# Reshaping a minibinder against segregation and condensation protein B

A binder for this site on segregation and condensation protein B from *Hypnocyclicus thermotrophus* faces a mixed chemical problem. Aromatic and aliphatic side chains lie close to lysines, an arginine and glutamates, so the binder has to cover a nonpolar surface while accommodating charges of both signs.

Target sequence: MLNELEAILFLKAKDISMKELANFFELDIEDMKRALFQLKELRKDNGINVKIENEKVSLVTNPNCGEAVYRYFNPEVKPKKLSRAAFETLTIIAYNGPITKSEIEKIRGVNVDGVVSSLHEKKLVKVVGKAEKIGNPNLYEVTEDFCAYLNINSLEELPNYREIREKIKENQENKNNKDGEEIGKNKN

Starting 68-residue minibinder: MTFEEFYEAYEKLEEVIEESDDKNKLKKLQAFGMLRLKVDAYKIFNGGNDELPEDFKKEFEEFKKEYQ

Co-folded model of the target and the binder:
Amino acid sequence: MLNELEAILFLKAKDISMKELANFFELDIEDMKRALFQLKELRKDNGINVKIENEKVSLVTNPNCGEAVYRYFNPEVKPKKLSRAAFETLTIIAYNGPITKSEIEKIRGVNVDGVVSSLHEKKLVKVVGKAEKIGNPNLYEVTEDFCAYLNINSLEELPNYREIREKIKENQENKNNKDGEEIGKNKN
Amino acid sequence: MTFEEFYEAYEKLEEVIEESDDKNKLKKLQAFGMLRLKVDAYKIFNGGNDELPEDFKKEFEEFKKEYQ
Repeated sequence: MLNELEAILFLKAKDISMKELANFFELDIEDMKRALFQLKELRKDNGINVKIENEKVSLVTNPNCGEAVYRYFNPEVKPKKLSRAAFETLTIIAYNGPITKSEIEKIRGVNVDGVVSSLHEKKLVKVVGKAEKIGNPNLYEVTEDFCAYLNINSLEELPNYREIREKIKENQENKNNKDGEEIGKNKN
Repeated sequence: MTFEEFYEAYEKLEEVIEESDDKNKLKKLQAFGMLRLKVDAYKIFNGGNDELPEDFKKEFEEFKKEYQ
């Protein structure tokens, strides 16, 4: 039966419900689950794994093969490094998001249209709404792909995330004062 | 070490890692990216000093030893 399950999953090429499999093999759902988890265990160290999620089953590549699979399908593409401007902008969005391009420009002191467009193309940032300001400018945040890029599960894993966000709030409050009076608060 | 010296050394080492045959290349580039983000966050939000903090320099030197 386990070999038949694997063959069916391979030819299906997408997920299939446990209920459908149980009906086909004339098993109750608990016996079908047991067989599927047994197959998953037997394949855990193979190039192809069994994924079981939301009572659906599929075949997937083993994550341990990800680098080789990526290189095979992308033989001519080098991993693109971010420019210094792109990395600085990404850092600003990660700590300040949701944030507008105008607000990013105030921190960087230069136009950011090209850099934000590049980060968006790389799927590292996204539009999450519009600000309640004249013109209703787009609000940007970093994406789940950004978190994957750094191998983190949430933005709170970023270095000094809470401290830096609190400092940002102080700077926003001092924005009505001339010339960033926050300078005297942090010298290091 | 200045921030400019760090960025130059970082970019050279990043290229070495990217060109390597290291099986763990992705994971190492992720960790190296986190170091870059730490440095950039410090520079952007703590400004005024041109010297790289010593703890960031030590962390960078650990990466560098791995590829000597």

All structures and outcomes here were computed, and none was tested in the laboratory.

In the starting design, the binder's first helix faced target K81 and R84, while its second lay across the largely nonpolar surface around target F87, Y95 and P159. Each mutant was built from, and compared with, the best design so far, called the template. All mutations were in the binder.

## Mutant 1: positions 25 and 42

Changing K to L at position 25 and Y to W at position 42 left predicted affinity about the same. Neither of these second-helix positions touched the target consistently, before or after. Binder L26 gained a contact with target Y70, without evident benefit, and the template was kept.

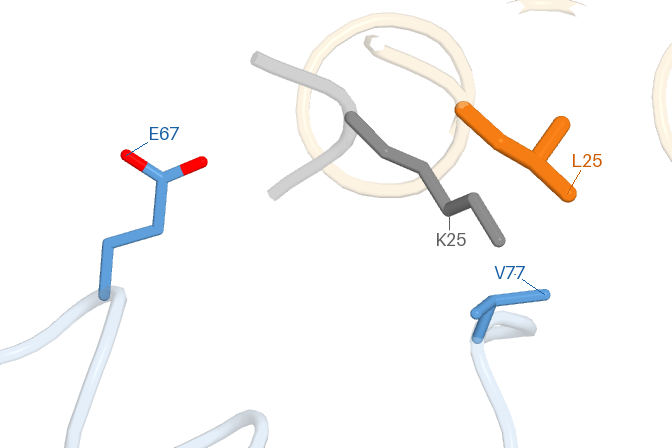
K to L at position 25, with the old side chain in gray, the new one in orange, and target E67 and V77 in blue. Dashes in these pictures mark polar contacts in a single prediction; only those that persist from model to model count as bonds in the text.

## Mutant 2: positions 25 and 44

With K to Y at position 25 and I to R at position 44, the design ranked far lower and was discarded. Binder I44 had rested against target E88, T91 and I92, whereas K25 had no lasting partner. The mutant could not be placed reliably on the target. Putting a charge into a partly nonpolar contact is a plausible cause, although the two mutations were not separated.

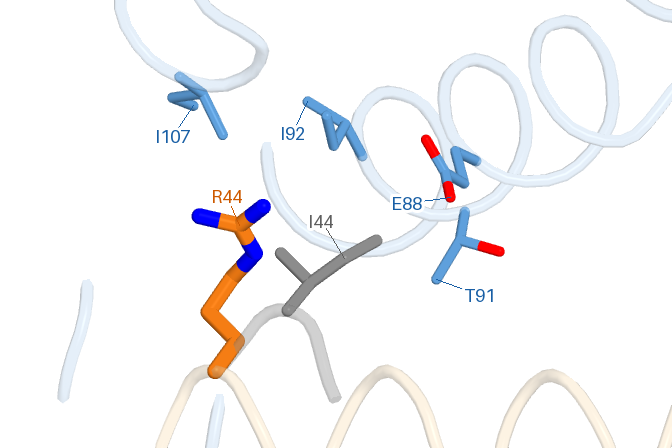
I to R at position 44, with target E88, T91, I92 and I107.

## Mutant 3: positions 4, 7, 26 and 37

This mutant combined E to I at position 4, Y to H at position 7, L to Q at position 26 and L to I at position 37. Predicted affinity decreased, so the template stood.

Target R84 lost its salt bridges with binder E4 and E11, kept contact with position 7, and now had the positive binder K43 nearby. Binder Q26 met target P79. Binder L37 had reached target Y95, F146, L158 and P159, but isoleucine, which branches closer to the backbone, met F87, T91 and L150 instead. Either the lost charge pairs or the shifted packing could have contributed.

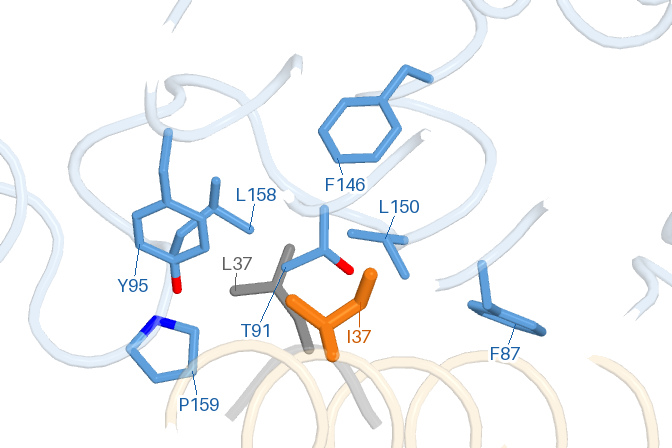
L to I at position 37, among target F87, T91, Y95, F146, L150, L158 and P159.

## Mutant 4: position 14

The predicted effect of E to K at position 14 was strongly negative, and the mutation was dropped. Binder E14, on the first helix, had lain against target K81. The mutant's placement was uncertain, but repulsion between the two lysines is a reasonable inference.

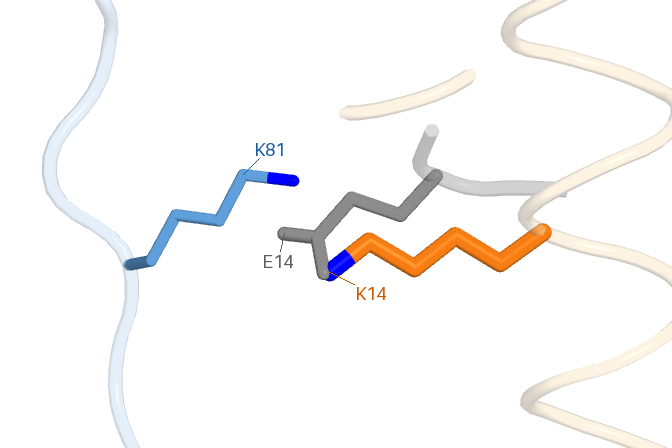
E to K at position 14, beside target K81.

## Mutant 5: position 30

After Q to D at position 30, the design was expected to be a much weaker binder and was set aside. Binder Q30, on the second helix, had hydrogen bonded to the backbone of target A148 and touched N151. No dependable arrangement emerged for the mutant. Aspartate is shorter, charged and lacks glutamine's side-chain hydrogen bond donor, so it probably could not fill the same role.

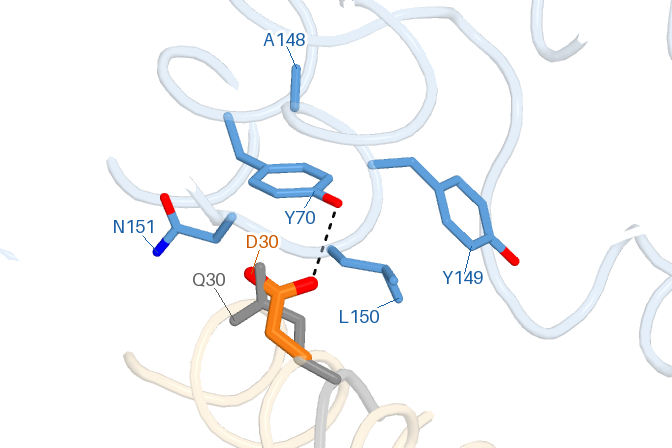
Q to D at position 30, with target Y70 and A148 through N151.

## Mutant 6: position 11

Mutating E to Q at position 11 lowered predicted affinity sharply. Binder E11 had formed a salt bridge with target R84, while Q11 held no persistent contact. Because the two side chains are almost the same size, the missing negative charge was the likely cause. The template kept E11.

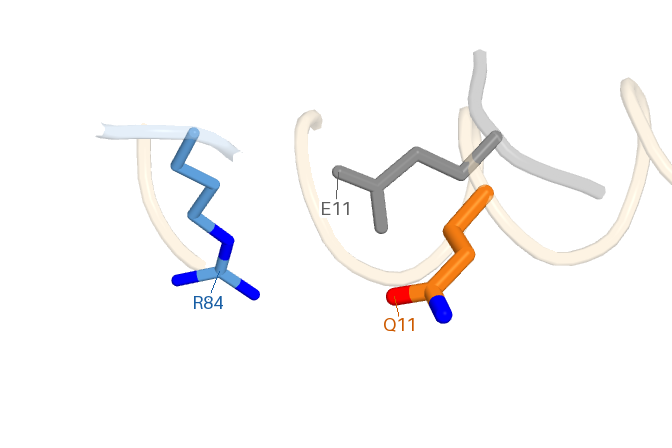
E to Q at position 11, beside target R84.

## Mutant 7: position 8

The mutant with E to K at position 8 ranked about level with the template, which stayed in place. Both side chains only grazed target R84. Charge on the first helix therefore seemed to matter where a residue directly engaged the target, and little at this peripheral position.

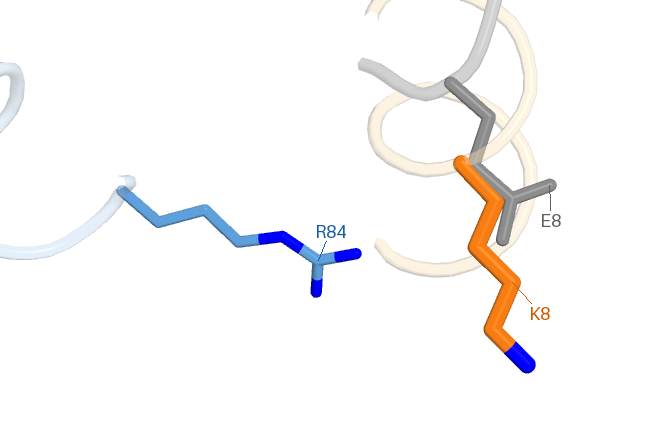
E to K at position 8, near target R84.

## Mutant 8: positions 30, 34, 37 and 47

Here Q to Y at position 30, M to V at position 34, L to H at position 37 and G to Q at position 47 came together. Predicted affinity was far lower, and none was retained.

The mutations replaced the glutamine bonded to target A148, shortened the side chain covering target L150 and P159, and made the one facing target Y95 and F146 more polar. Binder G47, in a loop, had no regular partner. With no trustworthy model of this complex, the loss could not be traced to any one change.

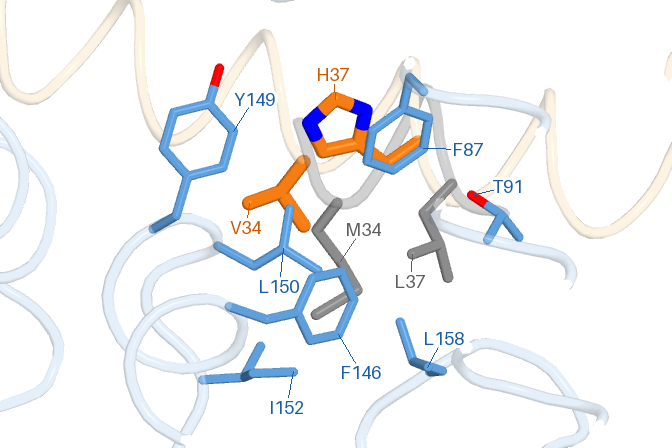
L to H at position 37 and M to V at position 34, with target residues including F87, F146, L150 and L158.

## Mutant 9: position 46

Changing N to L at position 46 increased predicted affinity. At the end of the second helix, asparagine had only brushed target K167, whereas leucine settled against target I164. Binder F45 also gained contact with target I92. The nonpolar side chain probably extended the hydrophobic interface, and this mutant became the template.

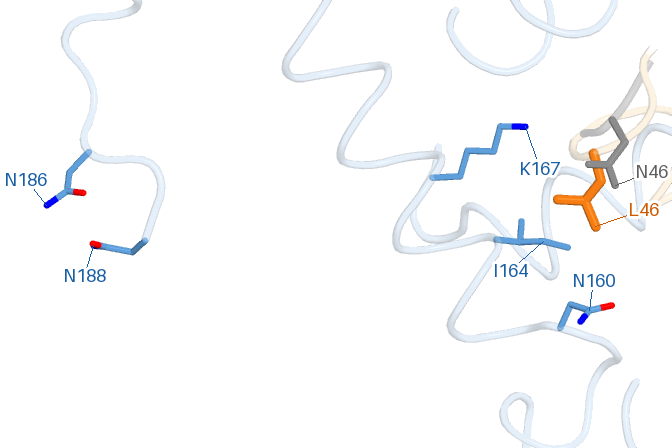
N to L at position 46, with target residues including N160, I164 and K167.

## Mutant 10: positions 26 and 33

With L to T at position 26 and G to H at position 33, the design ranked higher, and both mutations were carried forward. Binder T26 preserved leucine's contact with target E67 and added a hydrogen bond, as suits a hydroxyl beside a carboxylate. Binder G33 had scarcely reached target F87 and L150, while the histidine ring lay against F87 and Y149. Either second-helix change, or both, could account for the gain.

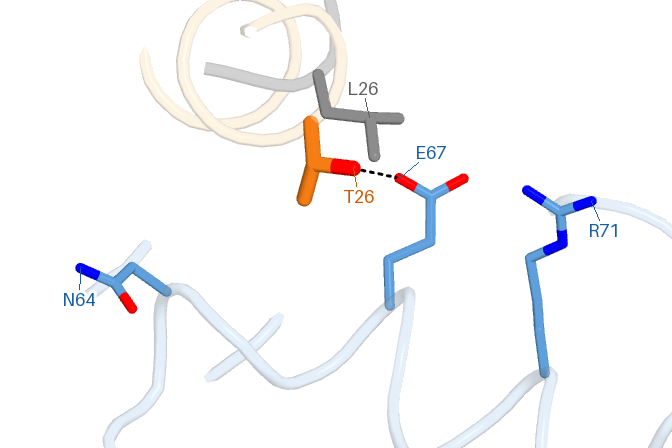
L to T at position 26, with target N64, E67 and R71.

## Mutant 11: positions 11 and 15

Pairing E to Q at position 11 with E to V at position 15 had a large negative predicted effect, and the template was unchanged. Binder E11 and E15 had formed salt bridges with target R84 and K81, respectively. Both vanished, as did the hydrogen bond from binder T26. Like charges also drew close: binder R36 to target R84, and binder D40 to target E88. Mutant 6 suggested that losing E11 could have been enough.

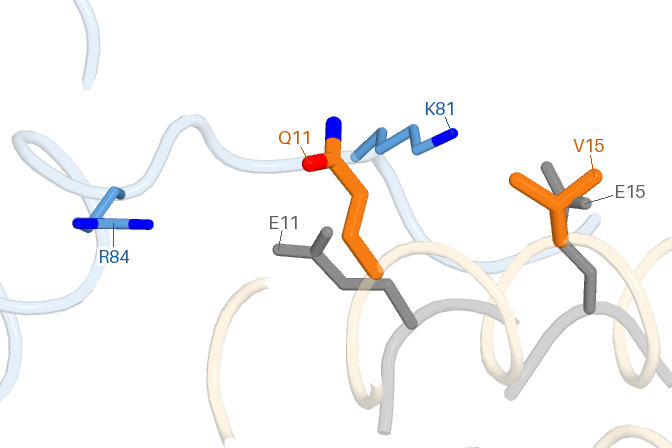
E to V at position 15 and E to Q at position 11, with target K81 and R84.

## Mutant 12: positions 4, 33, 37 and 46

The mutations were E to K at position 4, H to A at position 33, L to F at position 37 and L to F at position 46. This design ranked far lower and was not kept.

Position 4 lost its salt bridge with target R84, and binder A33 touched target Y149 but not F87. Binder F37 gained target T91 and L150 while losing P159. Binder F46 met target I164, but its neighbor F45 left target I92. The new aromatic contacts apparently did not offset these losses.

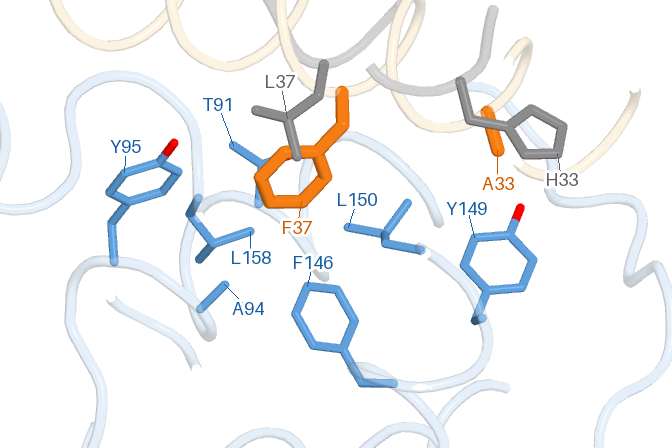
L to F at position 37 and H to A at position 33, with target residues including Y95, F146, Y149 and L150.

## Mutant 13: positions 38 and 44

Introducing K to R at position 38 and I to V at position 44 greatly decreased predicted affinity, so neither was adopted. Binder R38 still touched target P159, but binder L37 no longer did. The shorter V44 kept target E88 and I92 and lost T91. Looser packing may have contributed, though such modest differences do not fully explain so large a drop.

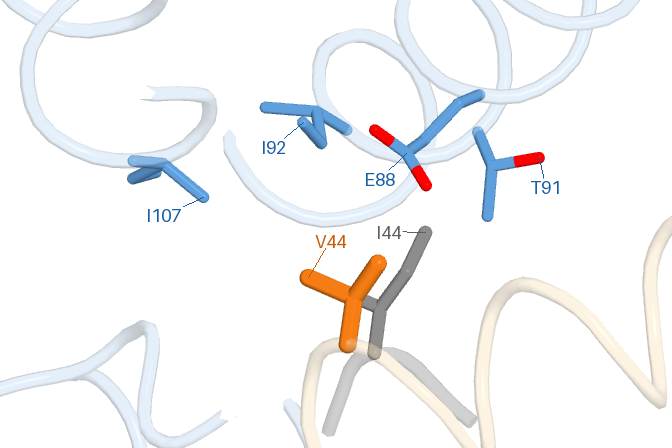
I to V at position 44, with target E88, T91, I92 and I107.

## Mutant 14: positions 15, 27, 40 and 45

This mutant carried E to D at position 15, K to L at position 27, D to N at position 40 and F to Y at position 45. It was expected to be a stronger binder and became the template.

Binder D15 maintained the salt bridge with target K81, and L27 reached target G66, where lysine had made no stable contact. Binder N40 added a hydrogen bond to target T91 and removed a negative charge near target E88. Binder Y45 kept target Y95 and I164, exchanged I92 for I168, and formed a hydrogen bond with N96 and a backbone hydrogen bond with K167. Binder T26 gained target Y70, although binder R36 approached the like-charged target R84. No single mutation could be credited.

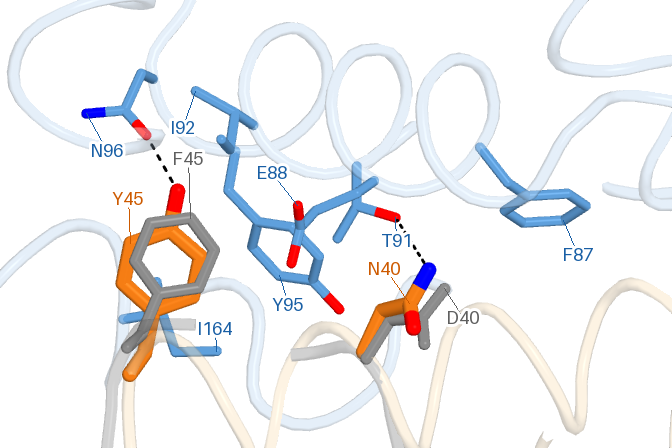
F to Y at position 45 and D to N at position 40, with target residues including E88, T91, Y95, N96 and I164.

## Mutant 15: positions 37 and 45

With L to Q at position 37 and Y to F at position 45, predicted affinity was much lower, and the template was retained. Binder Q37 hydrogen bonded to target T91 but lost Y95 and F146. Binder F45 kept tyrosine's nonpolar contacts without its hydrogen bonds. Contacts from binder E18 to target K81 and from binder T26 to target Y70 also disappeared. An amide in a hydrophobic pocket was probably costly, but its effect was not isolated.

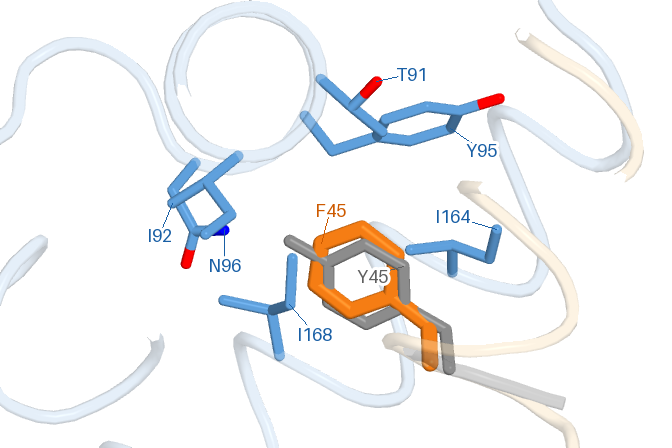
Y to F at position 45, with target residues including Y95, N96, I164 and I168.

## What this target wants from a binder

The best design was mutant 14, which included the mutations of mutants 9 and 10 and ranked far higher than the start.

Final sequence: MTFEEFYEAYEKLEDVIEESDDKNKTLKLQAFHMLRLKVNAYKIYLGGNDELPEDFKKEFEEFKKEYQ

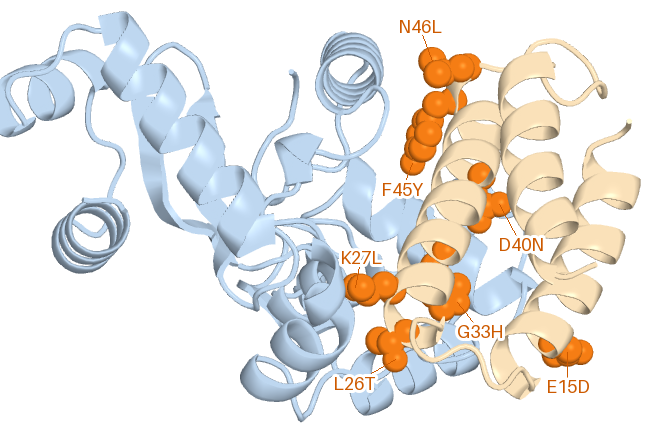
The final complex, with the target in pale blue, the binder in pale orange and side chains that differ from the start as orange spheres.

On the binder's first helix, the predictions favor acidic side chains at positions 4, 11, 14 and 15, facing target K81 and R84. The evidence is clearest for E11 and E14, which were each mutated alone.

On the second helix, they favor nonpolar M34, L37, I44 and L46, along with Q30 to hydrogen bond to the target backbone. Single mutations support Q30 and L46. Support for the others comes from combinations, as it does for a small hydroxyl side chain at 26, leucine at 27, histidine at 33, a neutral amide at 40 and tyrosine at 45.

The predictions argue against neutralizing or reversing the acids that engage the target, placing aspartate at 30, or putting polar or charged groups at 37 and 44. Even conservative replacements at those last two positions appeared only in lower-ranked designs, which suggests that side-chain shape matters there as well as hydrophobicity.